Engineer: The target is a bacterial HEPN domain-containing protein, with this sequence: MTSEQEALIAKAERSLAAAKTLHAEKHPDFAISRLYYAMFYLAEALLLGDGLTFSRHSAVIAAFGKHFAKTARLPAEYHLFLREAQDMRNLGDYDTGATLTEADSAEQLRRADDFLQVAQRFLDDMSKR

The starting design is a 63-residue minibinder: EDEDEDEIEDWELEEFIKYLKKEAKRAGVDAKEMEREIRSIGDRKEAFKLYMLYMRILKKLEQ

Backbone model:
């Protein structure tokens, strides 16, 4: 891995850690926001391994889908998880009738933690090649 | 908001429906009507919003 990829993974790890605290303190909307960023940084780190960077969140999410999910380089569910995380973050940021629950943030925690492990394993395997 | 959105492709719609069926099975619910309704929407972004609505309903039923 490059130092830039390592920095993105570190950002994902810090975001995940923050989300665990927010979830434990019963702030599911804040936890979900951090979990979106955790997954987003993982997608950026993976794309950077292909030499790809983007300035817009939507471009990162679309490129991750096309380069890793559509091609089956990673299980397609991680792209779905990232799109759902984006939708849930947008809902929590702009909807005063908040529908995000502790069950929602618990599920997103499991998803982000799984994605972190898979992304790190993938990047480690690419470095050996 | 409009510039931060992109087109959802056909392969993505298939993944939504695959995951919906998985969650419906966990909830003990037949996904057939939900799938049909999602597929009937021409705008894939609106189809994704309906998918998210059904996922929230299915999660409540699993309680």
């Amino acid at each position: 891995m490059t130092s830039e990829q390592e920095a993105l993974i570190a950002k994902a790890e810090r975001s995940l850690a923050a989300a665990k605290t927010l979830h434990a303190e019963k702030h599911p909307d804040f936890a979900i926001s951090r979990l979106y960023y955790a997954m987003f940084y993982l997608a950026e780190a993976l794309l950077l391994g292909d030499g790809l960077t983007f300035s817009r969140h939507s471009a990162v999410i679309a490129a991750f889908g096309k380069h890793f999910a559509k091609t089956a380089r990673l299980p397609a569910e991680y792209h779905l998880f990232l799109r759902e995380a984006q939708d849930m973050r947008n809902l929590g940021d702009y909807d005063t009738g908040a529908t995000l629950t502790e069950a929602d943030s618990a599920e997103q925690l499991r998803r982000a933690d799984d994605f972190l492990q898979v992304a790190q394993r993938f990047l480690d395997d690419m470095s050996k090649r | 908001e409009d510039e931060d959105e992109d087109e959802i492709e056909d392969w993505e719609l298939e993944e939504f429906i695959k995951y919906l069926k998985k969650e419906a099975k966990r909830a003990g619910v037949d996904a057939k009507e939900m799938e049909r309704e999602i597929r009937s929407i021409g705008d894939r972004k609106e189809a994704f919003k309906l998918y998210m609505l059904y996922m929230r309903i299915l999660k409540k039923l699993e309680q």

Where does it sit?

Analyst: On a mostly helical surface, where the target's L80 and F81 lie among charged residues such as R83, E84 and D87. The binder meets it with helices 1 and 3 and an acidic N-terminal loop. All structures and outcomes here are computed, not measured. Each variant is compared with the template, the best design so far.

Engineer: Is D4E a neutral change as far as binding goes?

Analyst: Yes, it is predicted to be neutral. The binder's D4, in the N-terminal loop, only grazes the target, and the longer glutamate finds no lasting partner. Binder E12 gains a hydrogen bond to target H79, without evident benefit. The template stays.

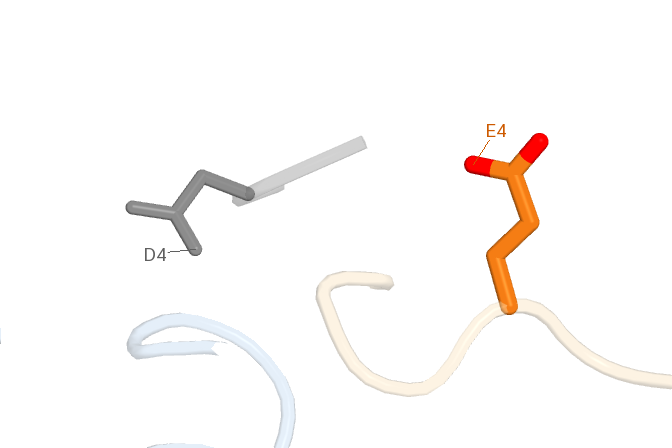
D4E, with the old binder laid onto the new pose and no target residue near enough to draw; close-ups show old side chains gray, new ones orange and target residues blue. Each close-up shows one of several predicted models, with close polar atoms joined by dashes; the description keeps to bonds found in a majority of the models.

Engineer: Is it true that F48N/M52N would leave binding unaffected?

Analyst: No, predicted binding drops sharply. On helix 3, F48 lies against target R83, E84 and D87, and M52 against the last two. With the asparagines, the binder has no reliable placement. Small polar groups probably cover these long charged side chains poorly, though the two changes can't be separated.

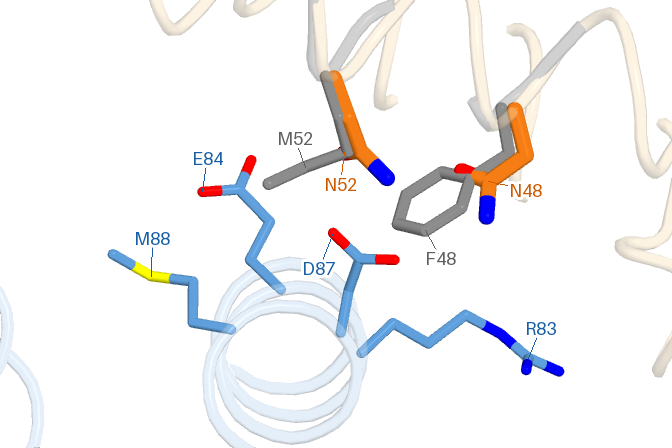
F48N/M52N laid onto the earlier design's pose, by target R83, E84, D87 and M88.

Engineer: I'm tempted to drop F48Y from the panel. Would that mean missing a better binder?

Analyst: No, drop it; predicted binding declines. Tyrosine keeps the ring that rests on target R83, E84 and D87, yet the pose becomes uncertain. The added hydroxyl may be awkward to accommodate in this template.

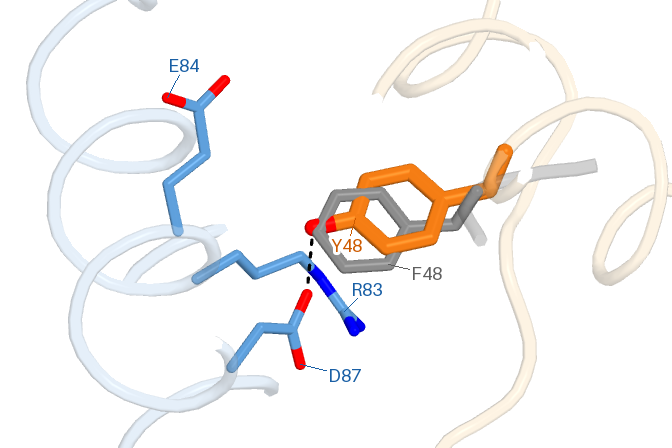
F48Y beside target R83, E84 and D87.

Engineer: After W11N, does the binder bind more or less avidly?

Analyst: Less avidly, the prediction suggests. W11, on helix 1, spreads across target G65, A69, K70 and H79, and no dependable pose emerges without it. Glycine and alanine leave room for a broad ring, which asparagine is probably too small and polar to replace.

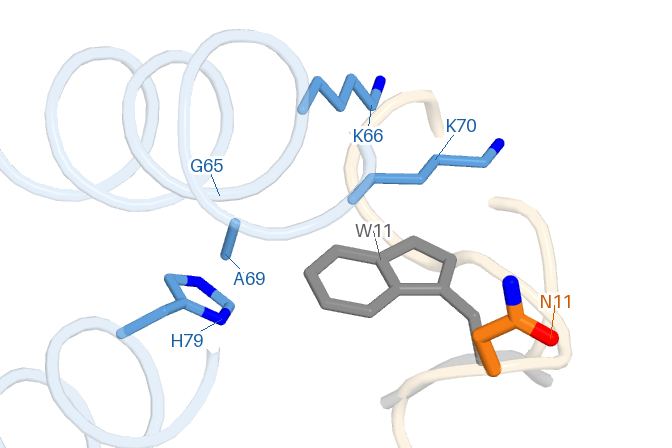
W11N laid onto the earlier design's pose, by target G65, K66, A69, K70 and H79.

Engineer: Characterise the binding outcome of E23Y/M55R.

Analyst: Greatly improved binding is predicted. Neither old residue holds a steady contact. Now Y23, on helix 1, hydrogen-bonds to target R111, while R55, on helix 3, lies along target E84 and forms salt bridges with it and E107, despite the like charge of R111 nearby. Binder K59 also pairs with E107. Matching this acidic patch plausibly helps, but neither change can take the credit alone. This becomes the template.

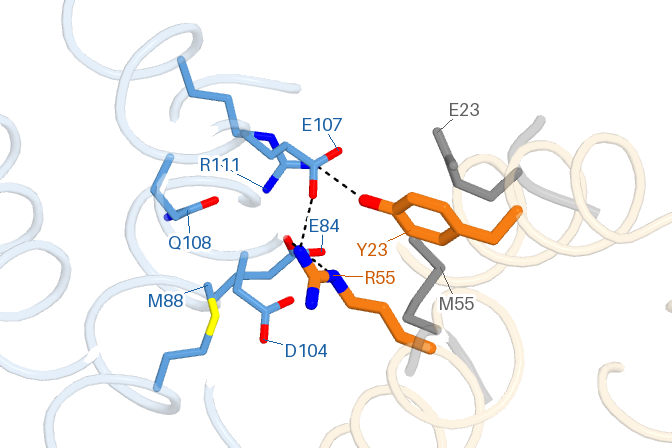
E23Y/M55R near target E84, M88, D104, E107 and R111.

Engineer: Is M52R neutral for binding?

Analyst: No, it is predicted to be highly detrimental. M52 rests on target E84 and D87, so arginine looks like a charge match, but the binder loses any well-defined pose. This spot seems to need nonpolar packing more than another charge.

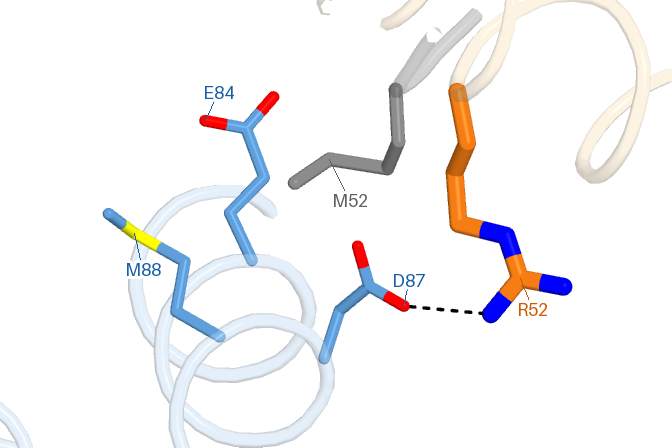
M52R beside target E84, D87 and M88.

Engineer: Would E15P/Y54F leave binding unaffected?

Analyst: No, modelled binding falls steeply. E15, on helix 1, sits against target A76, while Y54, on helix 3, has no stable target contact. The variant can't be placed with confidence. Proline can disturb a helix, and phenylalanine removes a hydroxyl, but which matters here is unresolved.

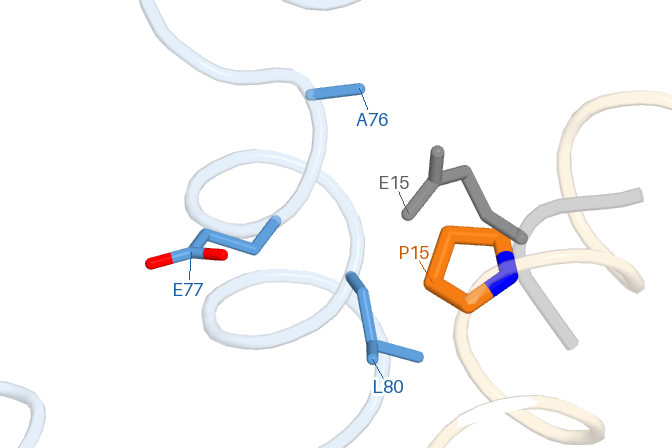
E15P near target A76, E77 and L80.

Engineer: If I drop F16M, do I miss a better binder?

Analyst: Yes, keep it; it is predicted to bind better. F16, on helix 1, packs against target L80, which methionine only brushes, so the local contact doesn't explain the gain. The flexible side chain may let its neighbours settle: binder W11 reaches target A76, E15 hydrogen-bonds to the backbone of target E77, and E5 meets target A59. F16M joins the template.

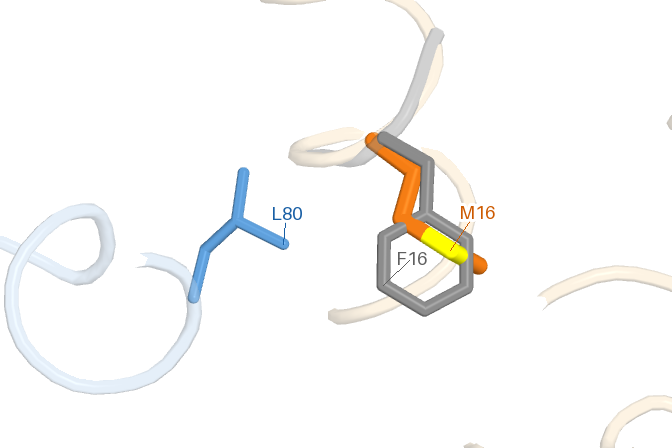
F16M beside target L80.

Engineer: With E5F/Y23F, is binding more or less avid?

Analyst: Much less avid, by prediction. The binder's loop residue E5 has a salt bridge to target R56 and a hydrogen bond to target S58, while Y23 hydrogen-bonds to target R111. Phenylalanine side chains can make none of these bonds, and both hardly touch the target. Binder R26 also loses its salt bridge to target E107. Either change could be responsible.

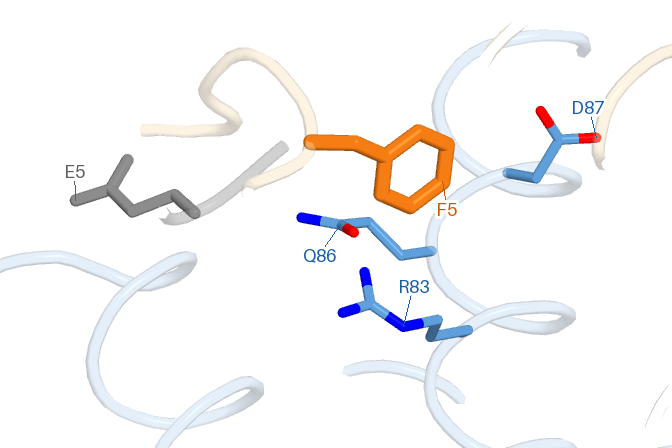
E5F, with the old binder laid onto the new pose, near target R83, Q86 and D87.

Engineer: How would you characterise E9K/R56M?

Analyst: Impaired binding is predicted. E9, in the loop, forms a salt bridge with target K70, whereas lysine carries the same charge as K70 and makes no steady contact. The binder's R56, on helix 3, skims target L91 and L100, and methionine loses even that. The broken charge pair is a plausible cause, though it isn't isolated.

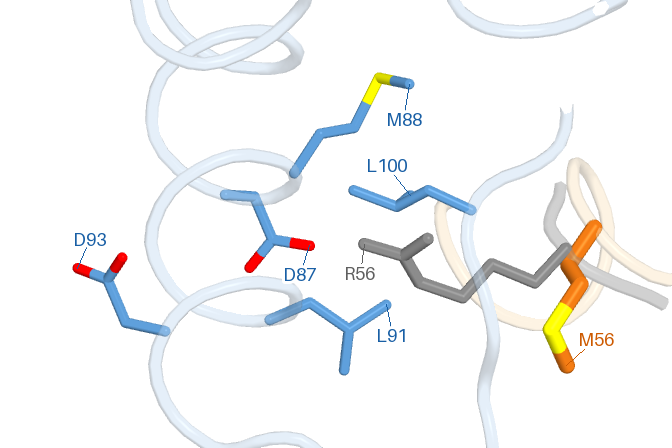
R56M near target D87, M88, L91, D93 and L100.

Engineer: Is D43T a neutral change?

Analyst: No, it is predicted to be beneficial. Neither residue at this loop position, just before helix 3, has a steady target contact. Binder R44 now lies against target R83 despite their like charges, and E3 meets target A62, while E5 loses its bonds to target R56 and S58. These shifts offer no clear explanation. D43T is carried forward.

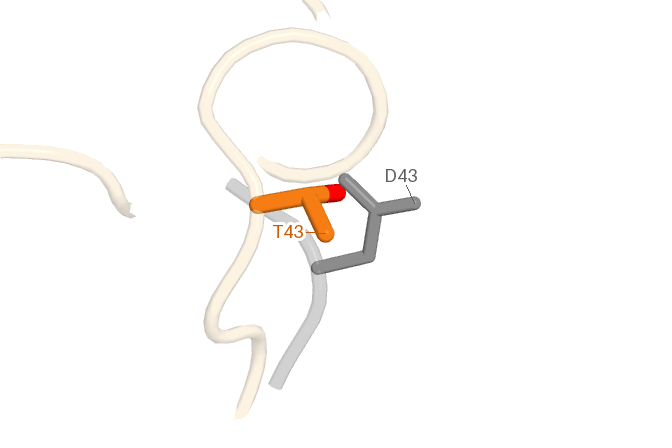
D43T, with no target residue near enough to draw.

Engineer: Is it true that F48R would make no difference to binding?

Analyst: No, predicted binding drops a long way. F48 covers target R83, E84 and D87, but arginine keeps only R83, setting one positive charge against another. Binder R44 loses its contact there too. Repulsion and the missing ring probably both contribute.

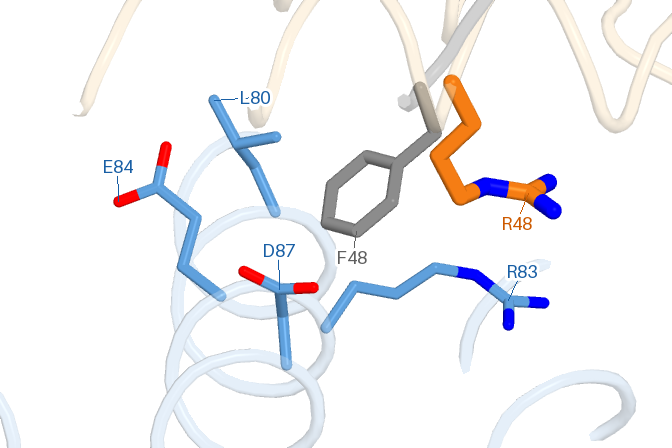
F48R by target L80, R83, E84 and D87.

Engineer: I'm tempted to drop Y51R. Would I be missing a better binder?

Analyst: No, predicted binding declines severely. Y51, on helix 3, packs against target L80 and E84 and hydrogen-bonds to E84. Arginine instead pairs with target D87, and the binder shifts position. A salt bridge apparently can't replace a ring that provides both packing and a hydrogen bond.

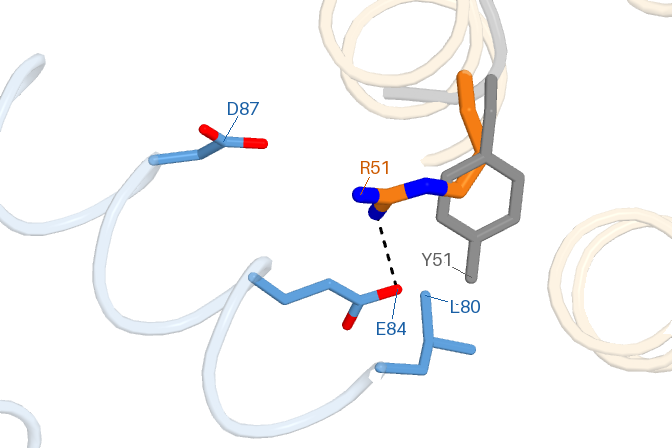
Y51R near target L80, E84 and D87.

Engineer: After E9F, does it bind more or less avidly?

Analyst: Less avidly, as modelled. The salt bridge to target K70 disappears, and phenylalanine finds no steady partner. The loop's contacts rearrange, and binder W11 slips off target G65. Together with the lysine variant, this suggests that position 9 favors an acid.

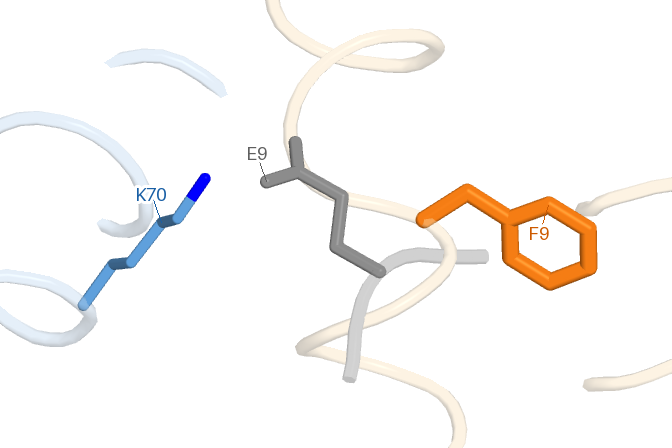
E9F beside target K70.

Engineer: Characterise the outcome of E3V.

Analyst: Predicted binding is essentially unchanged. E3, in the loop, rests on target A62, which the shorter valine only grazes. That peripheral contact seems to matter little, and the template keeps E3.

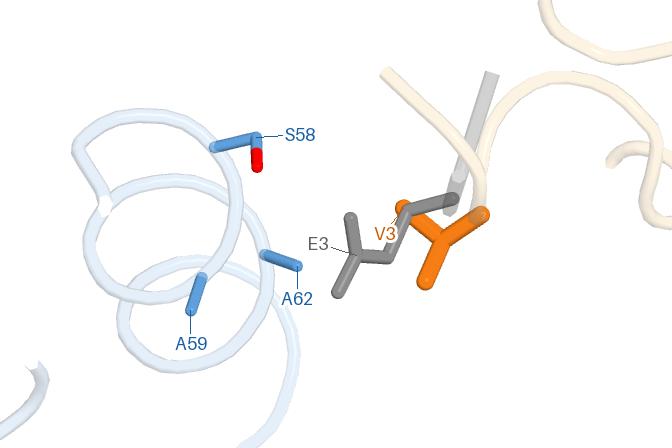
E3V near target S58, A59 and A62.

Engineer: Is E12A/F48M neutral as far as binding goes?

Analyst: No, it is predicted to be strongly detrimental. E12, on helix 1, lightly touches target H79 and R83, and alanine loses both. M48 lies against target L80 and R83, giving up E84 and D87, and the pose moves. Loss of the ring would fit the other results at 48, but E12A may contribute.

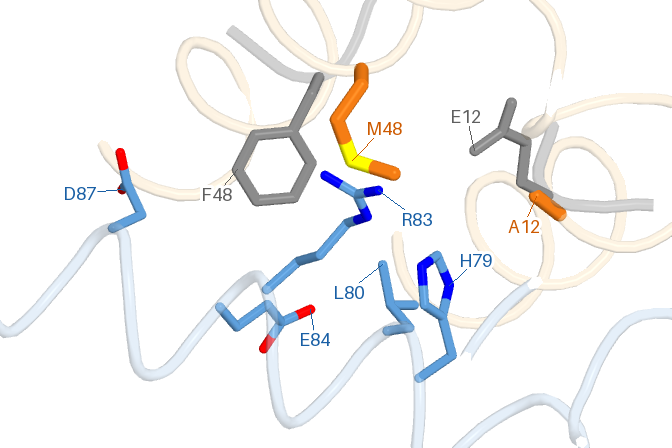
E12A/F48M by target H79, L80, R83, E84 and D87.

Engineer: Would D4E/E15P/F48Y leave binding unaffected?

Analyst: No, predicted binding rises. E4 forms a salt bridge with target R83, which D4 only brushes. P15 keeps the packing on target A76 and E77, gives up L80 and a backbone hydrogen bond, and removes a negative charge beside E77. Binder K18 now pairs with E77. Y48 packs only on R83, while Y23 gains a hydrogen bond to target E84. This becomes the template.

On earlier templates, D4E is predicted to be neutral, F48Y harmful, and E15P part of a harmful pair. Their effects appear to depend on context, and none can be credited singly.

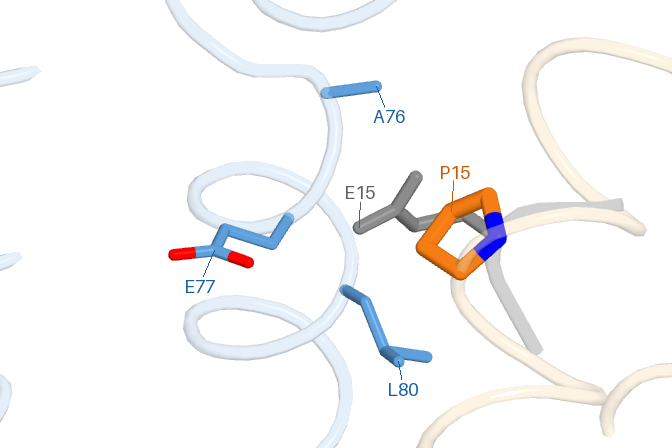
E15P beside target A76, E77 and L80.

Engineer: Would dropping K49R mean missing a better binder?

Analyst: No, it is expected to bind about the same. Position 49 is on helix 3, but neither lysine nor arginine steadily touches the target, and the charge is conserved. K49 stays.

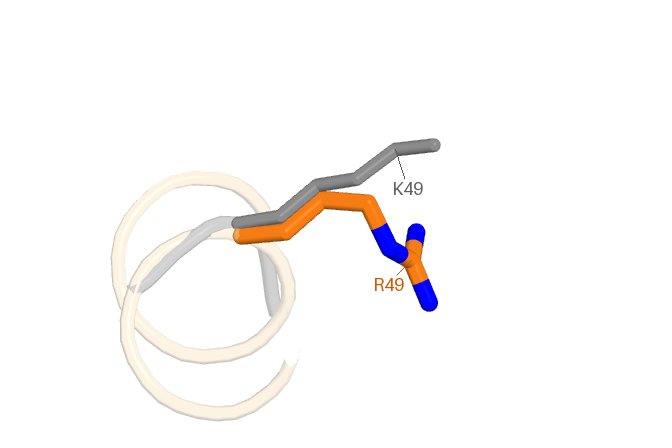
K49R, with no target residue near enough to draw.

Engineer: Which design is best overall?

Analyst: The one carrying D4E/E15P/F16M/E23Y/D43T/F48Y/M55R. It has a confidently modelled interface and is predicted to bind far better than the start. Its sequence is: EDEEEDEIEDWELEPMIKYLKKYAKRAGVDAKEMEREIRSIGTRKEAYKLYMLYRRILKKLEQ

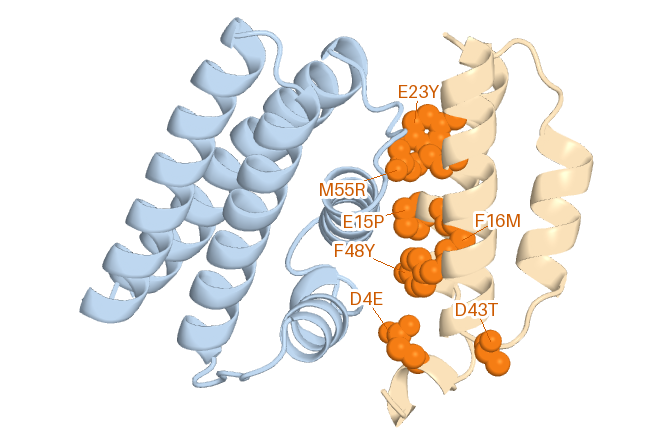
The final complex, with the target pale blue, the binder pale orange and side chains that differ from the start as orange spheres.

Engineer: What does this target want from a binder?

Analyst: The predictions favor broad, uncharged side chains at the centre. That means tryptophan at 11 over target G65, A69, K70 and H79, an aromatic ring at 48 against R83, tyrosine at 51 on L80 and E84, and methionine at 52 across R83, E84 and D87. Binder Y19 covers target L80 and F81, though no variant tests it.

Around that centre they favor polar partners: binder E9 for target K70 and, with less direct evidence, E4 for R83, K18 for E77, and Y23 for E84 and R111. The binder's R26, R55, R56 and K59 meet the target's acidic D87, D104 and E107.

They argue against shrinking W11, removing the acid at 9, or putting arginine at 48, 51 or 52, however inviting the nearby acids look. Tyrosine at 48 and proline at 15 are favored only in the final combination.